# Mutating a minibinder against an HTH LytTR-type domain-containing protein

The target is an HTH LytTR-type domain-containing protein from Eubacteriales.

Target sequence: MEITINCPSANEKIDKIIAVLQMMDHKITGIKDKQTYILDTSGILYIDTVDKKTFFYTESAVYETPMKLYELEEQLADMDFFRAGKSCIINFNQIKSLRPDIDGRILVTMNNGEKVFVSRQYAGTIREKLGVK

Starting binder: DEERRKKFLRFTFRVPVENFLKFAKRYMRRFRRRKEAGGERDEDARFILRFFARIARQEIRKNSSSELEALLQFLREFLGEEAV

The predicted pose of the binder on its target:
Amino acid sequence: MEITINCPSANEKIDKIIAVLQMMDHKITGIKDKQTYILDTSGILYIDTVDKKTFFYTESAVYETPMKLYELEEQLADMDFFRAGKSCIINFNQIKSLRPDIDGRILVTMNNGEKVFVSRQYAGTIREKLGVK
Amino acid sequence: DEERRKKFLRFTFRVPVENFLKFAKRYMRRFRRRKEAGGERDEDARFILRFFARIARQEIRKNSSSELEALLQFLREFLGEEAV
């Protein structure tokens, strides 16, 4: 379907509509160096929260978002993003390898070589995605 | 030409109907949970939901779809008469 917005000037309501439409097209907005970037969600490796700030991690850069982790989890669910801990969401399609770790954790190696732990509480979702009980 | 001289911002998005349906249903579920919990910013969410209803109606006029008609009916019931 094609959606066209014509408006005389930018405003907060139009900006919200644009953000929603970008998400439907698998795009998301990130902030770096006080500049706004339009990101493809497929290029995000993982998302975390540090000191109440939320960050997207890509191969090339780190971007900040005003969105909360729970909002991102809900909105990105159809794109194989999974909660890995209380403060972390991973992109399953960016996982290079996985292995079991101590205490029921899973060690995930991302495509860029970074390592992320999936906590015991959240490991079930990844096992289910892999078809493993 | 007169329309070319009007300084309008124009945005065009091509979205698969399936993506629109999934996103709209998820957005309504989130809004319902906030409303039940006495959430804030109800006006912004209602604005977005009314926008969803408008574009669903426009697409139904172009291409008949039982899924879009069901979504539009659900949006109307969710928003009440204002969703028309």

All structures and binding changes here are computed predictions, with no measurement to confirm them.

## D1->N

The first candidate removes the charge from binder D1, a loop residue with no stable target contact. The mutation is predicted to be neutral. Asparagine finds no partner either, and the starting binder remains the template, the best design so far.

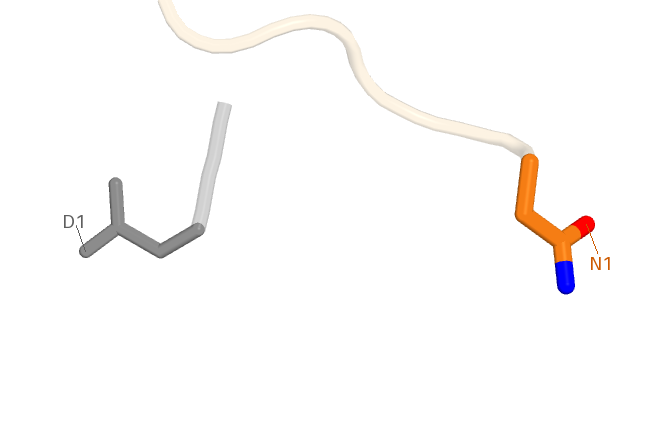
D1->N, with no target residue near enough to draw; close-ups show old side chains in gray, new ones in orange and target residues in blue. Dashes in these pictures mark polar contacts in a single prediction; only those that persist from model to model count as bonds in the text.

## L9->H + R30->S

Binder L9, on the strand, forms a backbone hydrogen bond with target C7 and touches C7, S9 and A10. Binder R30, in the first helix, rests against target E74. Computed binding holds steady. Histidine keeps the backbone bond without the packing, while serine hydrogen-bonds to E74. A new salt bridge from binder R33 to E74 may help offset the losses.

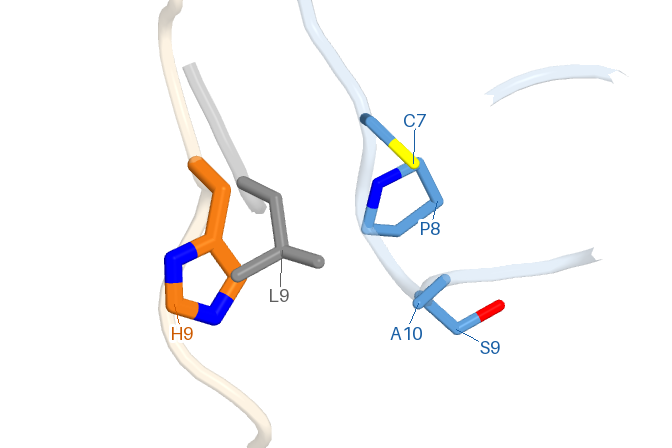
L9->H beside target C7, P8, S9 and A10.

## F52->Y + I55->D

In the binder's second helix, F52 contacts target V20 and M24, and I55 contacts target M1 and I3. The pair is predicted to be neutral. Tyrosine retains M24 and aspartate retains I3. Binder F20 and F51 now also reach I3, perhaps compensating for the more polar side chains.

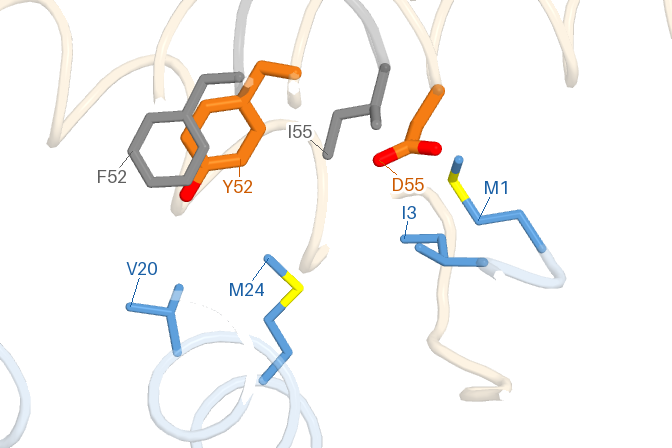
F52->Y + I55->D with target M1, I3, V20 and M24.

## V17->I

Binder V17, in the first helix, lies against target M1. Adding a carbon leaves computed binding essentially unchanged. Isoleucine touches the same methionine, so its extra bulk apparently finds little to do.

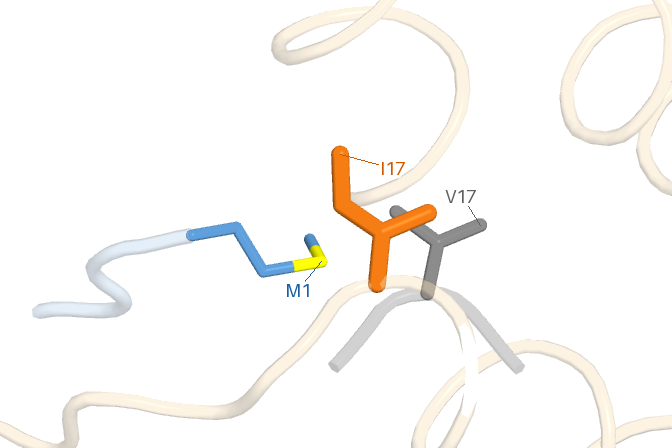
V17->I next to target M1.

## F13->Y + F20->K

Binder F13 pairs its backbone with target I3 and sets its ring against I18 and L21. Binder F20, in the first helix, covers target M1 and M24. Computed binding goes down, and the candidate cannot be placed reliably on the target. A hydroxyl and a charge probably suit these nonpolar surfaces poorly, though their effects cannot be separated.

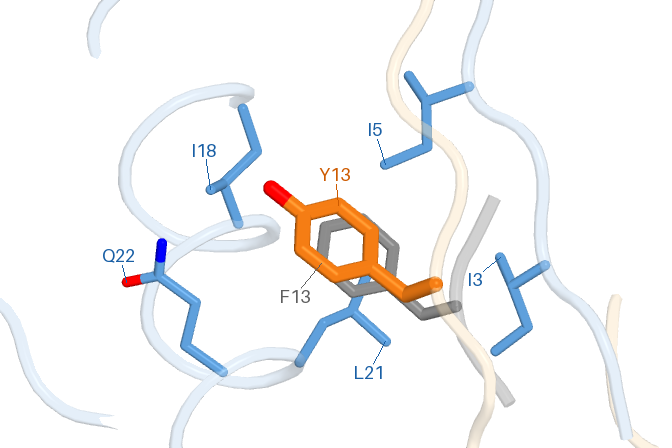
F13->Y amid target I3, I5, I18, L21 and Q22.

## K22->R

Binder K22 sits in the first helix without a lasting target contact. The swap is predicted to be neutral. Arginine preserves the positive charge and likewise stays unengaged.

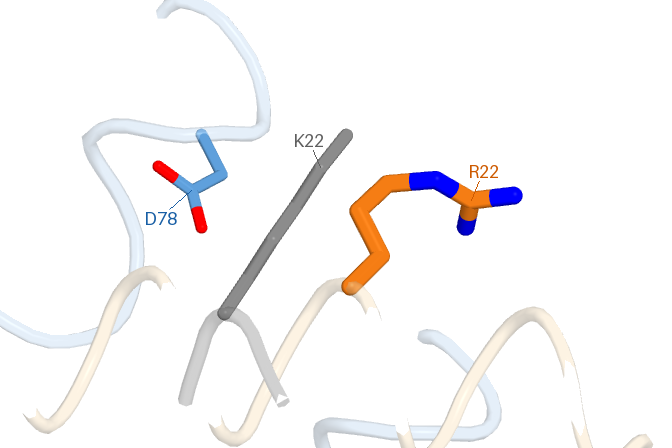
K22->R near target D78.

## F11->I

Binder F11 shares a backbone hydrogen bond with target I5 and leans on I5 and I18. Computed binding stays level. Isoleucine keeps the bond and the I18 contact, and binder T12 gains a hydrogen bond to target T4. A branched hydrophobic residue, well suited to strands, seems sufficient here.

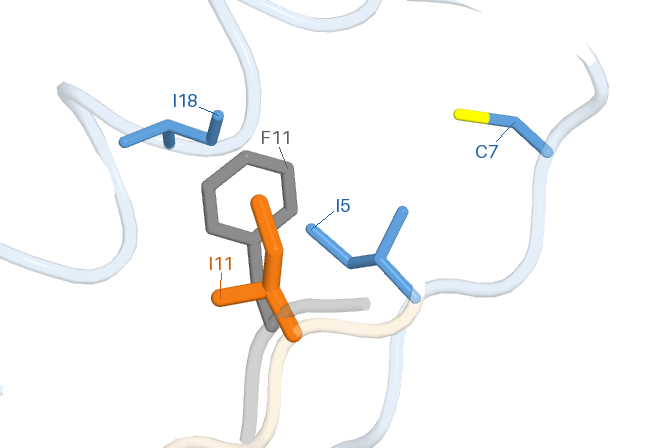
F11->I with target I5, C7 and I18.

## F13->R + R30->E

This candidate puts a charge at binder F13, which touches target I18 and L21, and reverses the charge of binder R30, beside target E74. The combination is predicted to be deleterious, and no dependable bound arrangement emerges. Burying arginine among hydrophobic residues could be costly, as could bringing glutamate near E74.

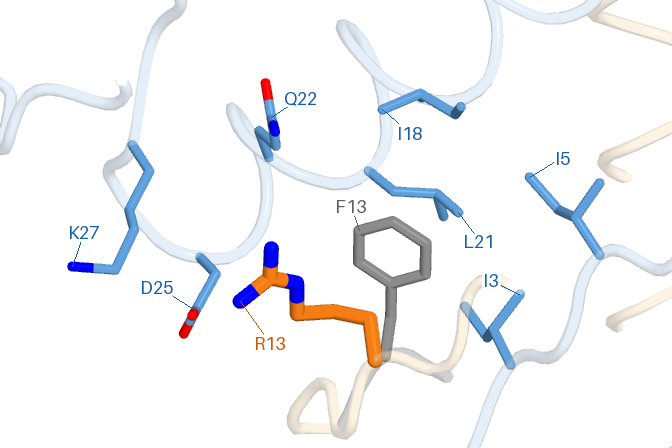
F13->R with target I3, I5, I18, L21, Q22, D25 and K27.

## R26->G + F51->S

Binder R26, in the first helix, forms a salt bridge with target D78. Binder F51, in the second, contacts target I17 and L21. Computed binding goes up sharply, and this candidate becomes the template.

Glycine only grazes D78, and serine keeps just I17. Binder R30 takes over the D78 salt bridge and reaches target A77, while binder F23 meets target Q75. Removing bulk may let the helices settle more favorably, but neither mutation can be credited alone.

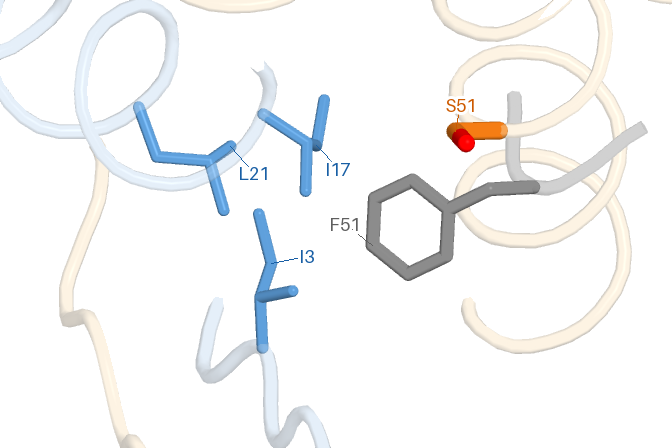
F51->S with target I3, I17 and L21.

## F13->I

Isoleucine replaces the ring of binder F13, which lies on target I18 and L21. Computed binding falls. The backbone bond survives, but the side chain now touches target I3, L21 and D25 and loses I18. Hydrophobicity alone seems insufficient, so the ring's shape probably matters.

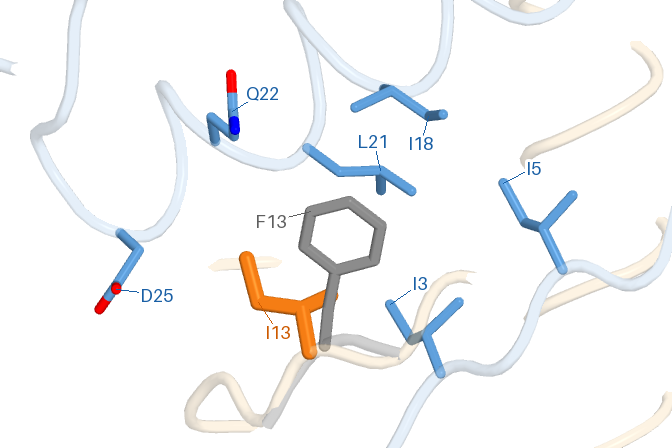
F13->I among target I3, I5, I18, L21, Q22 and D25.

## K6->G + K22->R

Binder K6, in the loop before the strand, has no regular target partner, and binder K22 now brushes target D78. Together the mutations are predicted to be deleterious. Glycine makes no stable contact, and arginine only skims target H26 and D78. Elsewhere, binder R41 loses its hold on target Y70 and E74, for no evident local reason.

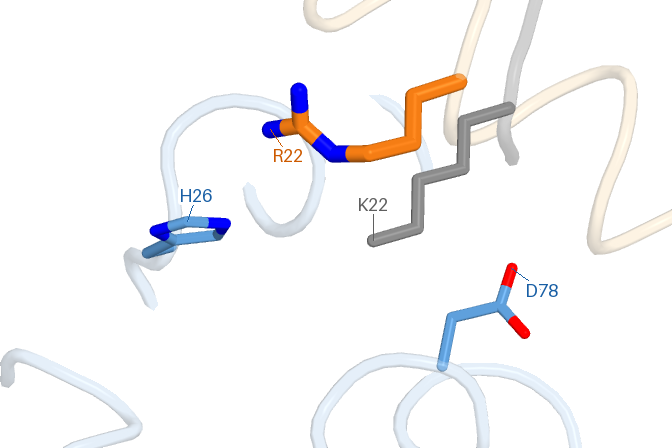
K22->R near target H26 and D78.

## K6->G

Here binder K6, which does not steadily touch the target, is mutated alone. Computed binding goes down steeply. Glycine is also unengaged, but binder F23 loses target Q75, and binder R41 gives up its salt bridge to target E74 and approaches the like charge of target K16. Contacts at position 6 do not explain this; a looser loop or the lost charge might.

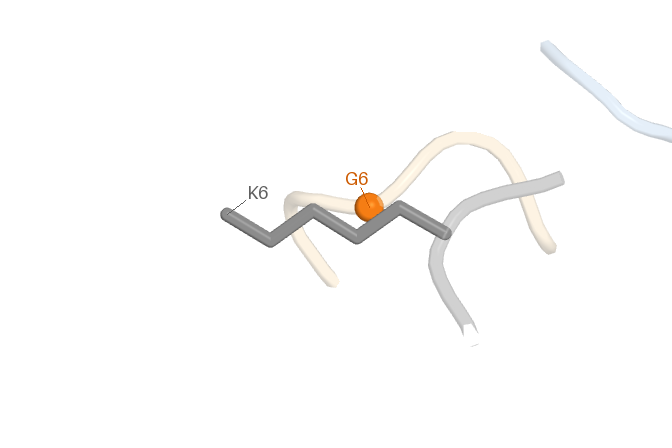
K6->G, with no target residue close enough to show.

## K6->G + R10->P

The same loop mutation is joined by one at binder R10, a strand residue touching target T4. The pair is predicted to be strongly deleterious. Proline only brushes target T4, I5 and N6. It generally fits strands poorly, but K6->G causes a large drop by itself, so proline's share is unclear.

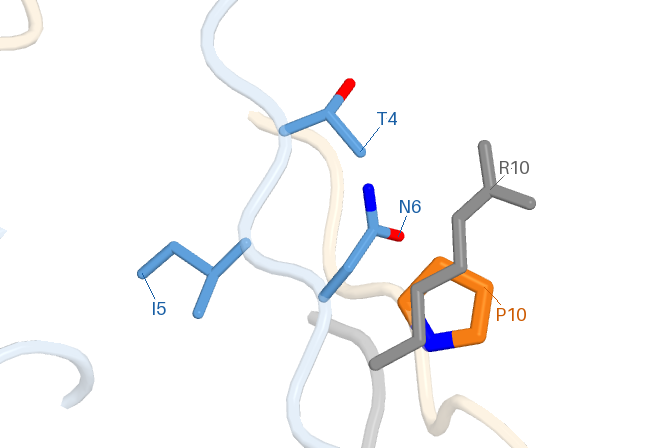
R10->P opposite target T4, I5 and N6.

## V15->F + R30->S

Binder V15 pairs its backbone with target M1 and touches I3 and M24. Binder R30 engages the backbone of target E74, along with A77 and D78. The combination is predicted to be beneficial and becomes the template.

Phenylalanine keeps the backbone bond and spreads across target M1, I3, L21 and M24. Serine sits against target Y70 and E74, and binder K22 gains a salt bridge to target D78. Fuller hydrophobic packing is a plausible cause, although V15->F is never tested alone.

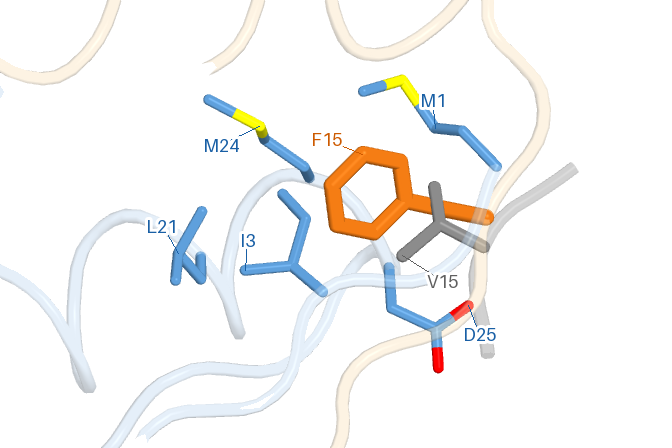
V15->F with target M1, I3, L21, M24 and D25.

## F11->W + S30->N

The side chain of binder F11 now rests on target I18, and binder S30 on target Y70 and E74. Enlarging both lowers computed binding. Tryptophan reaches target I5, C7, I14 and I18, but asparagine loses Y70, and binder F23 and Y27 lose hydrogen bonds to target Q75 and E71. Disturbing the first helix may outweigh the added packing.

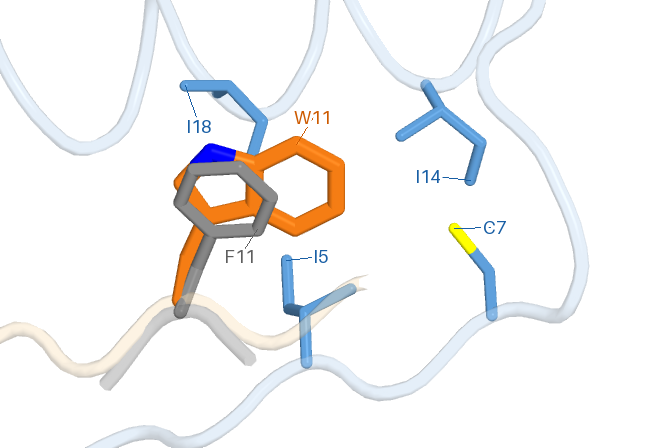
F11->W with target I5, C7, I14 and I18.

## E59->D

Binder E59, in the second helix, touches target M1. Shortening it is predicted to be neutral. Aspartate keeps both charge and contact, suggesting that the extra length matters little.

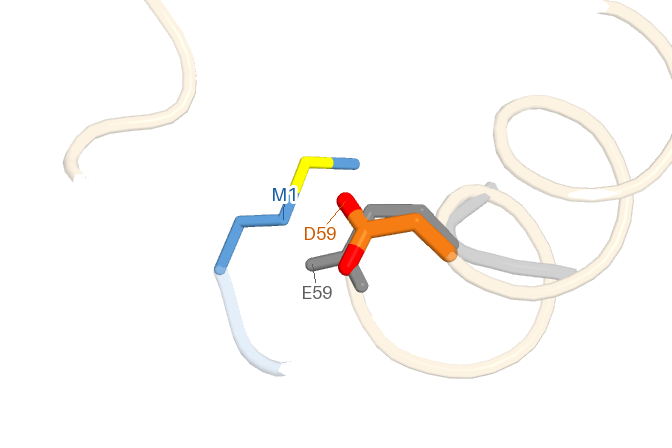
E59->D beside target M1.

## S51->V

Binder S51, introduced earlier, contacts target I17. With valine, computed binding goes up, and the candidate becomes the template. The partner is still I17, so no new contact accounts for the gain. A compact nonpolar side chain probably matches that isoleucine better than a hydroxyl does, without restoring phenylalanine's bulk.

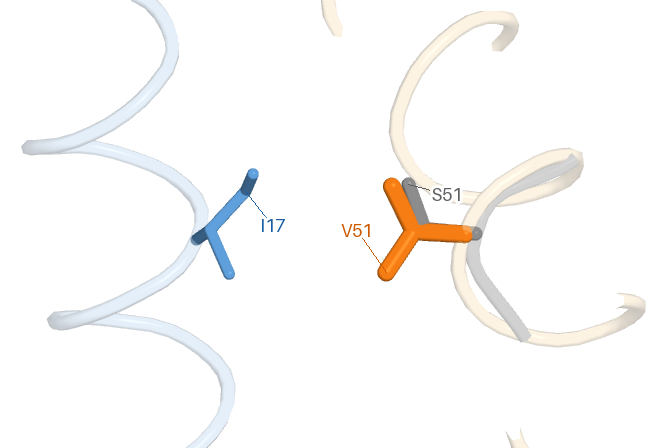
S51->V against target I17.

## L9->F + R10->P

Binder L9 bonds to the backbone of target C7 and touches C7, S9 and A10, while binder R10 lies on target T4. Computed binding drops sharply. Phenylalanine additionally reaches target I5, N6 and I14, and proline touches T4 and N6, but the backbone bond to C7 disappears. Proline may distort the strand pairing, though the larger ring could contribute.

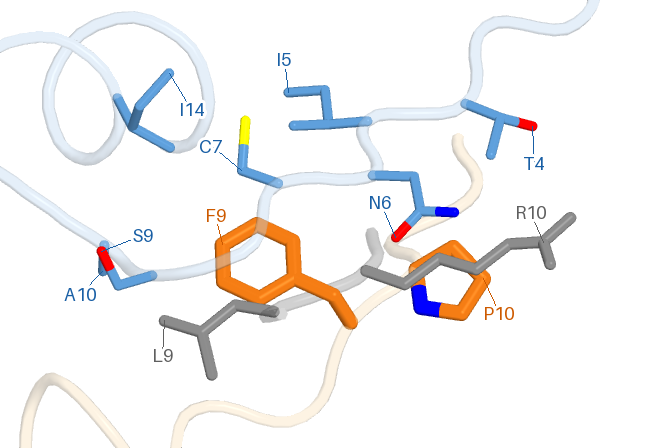
L9->F + R10->P with target T4, I5, N6, C7, S9, A10 and I14.

## K22->R

In the current template, binder K22 forms a salt bridge with target D78. The mutation is predicted to be neutral, and the template is kept. Arginine makes only glancing contact with D78, which suggests that this bridge contributes little.

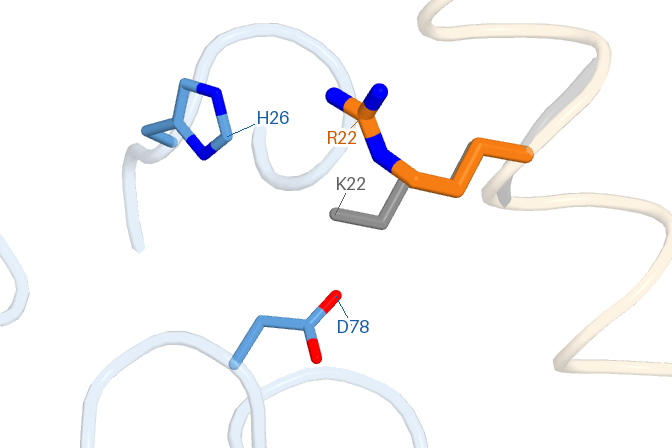
K22->R alongside target H26 and D78.

## The final design

The best design carries V15->F + R26->G + R30->S + F51->V and is predicted to bind far better than the starting binder, with a confidently modelled interface.

Final sequence: DEERRKKFLRFTFRFPVENFLKFAKGYMRSFRRRKEAGGERDEDARFILRVFARIARQEIRKNSSSELEALLQFLREFLGEEAV

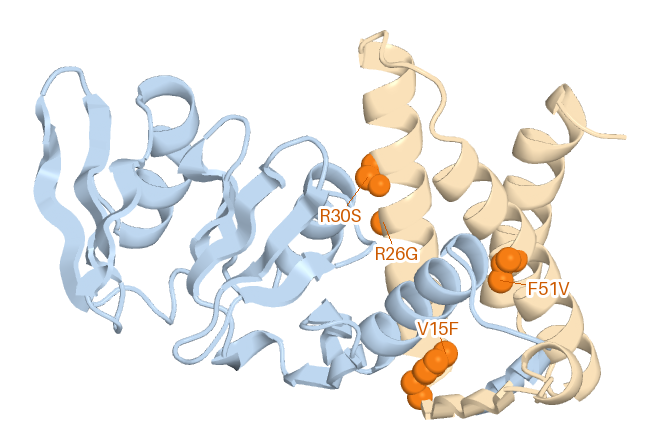
The final complex, with the target in pale blue, the binder in pale orange and side chains that differ from the start as orange spheres.

## What this target wants from a binder

The predictions favor a strand whose positions 9, 11, 13 and 15 pair with the backbone of target C7, I5, I3 and M1. Phenylalanine fares best at binder position 13, against target I18 and L21. It also appears to suit position 15, while position 11 accepts phenylalanine or isoleucine.

On the binder's helices, hydrophobic F20, F23, F47, I48 and F52 cover the target surface around I17, V20 and M24, and position 51 favors valine over serine. Small residues at binder positions 26 and 30 accompany predicted gains, though only in paired mutations. Nearby, binder Y27, R29 and R33 supply polar partners for target E71 and E74.

The predictions argue against glycine at binder position 6, despite its lack of contacts, and against replacing F13. Proline at 10, lysine at 20 and larger rings at 9 and 11 are also suspect, although each appears only alongside another mutation. Extra packing seems most useful when the strand pairing and the first helix's hydrogen bonds stay intact.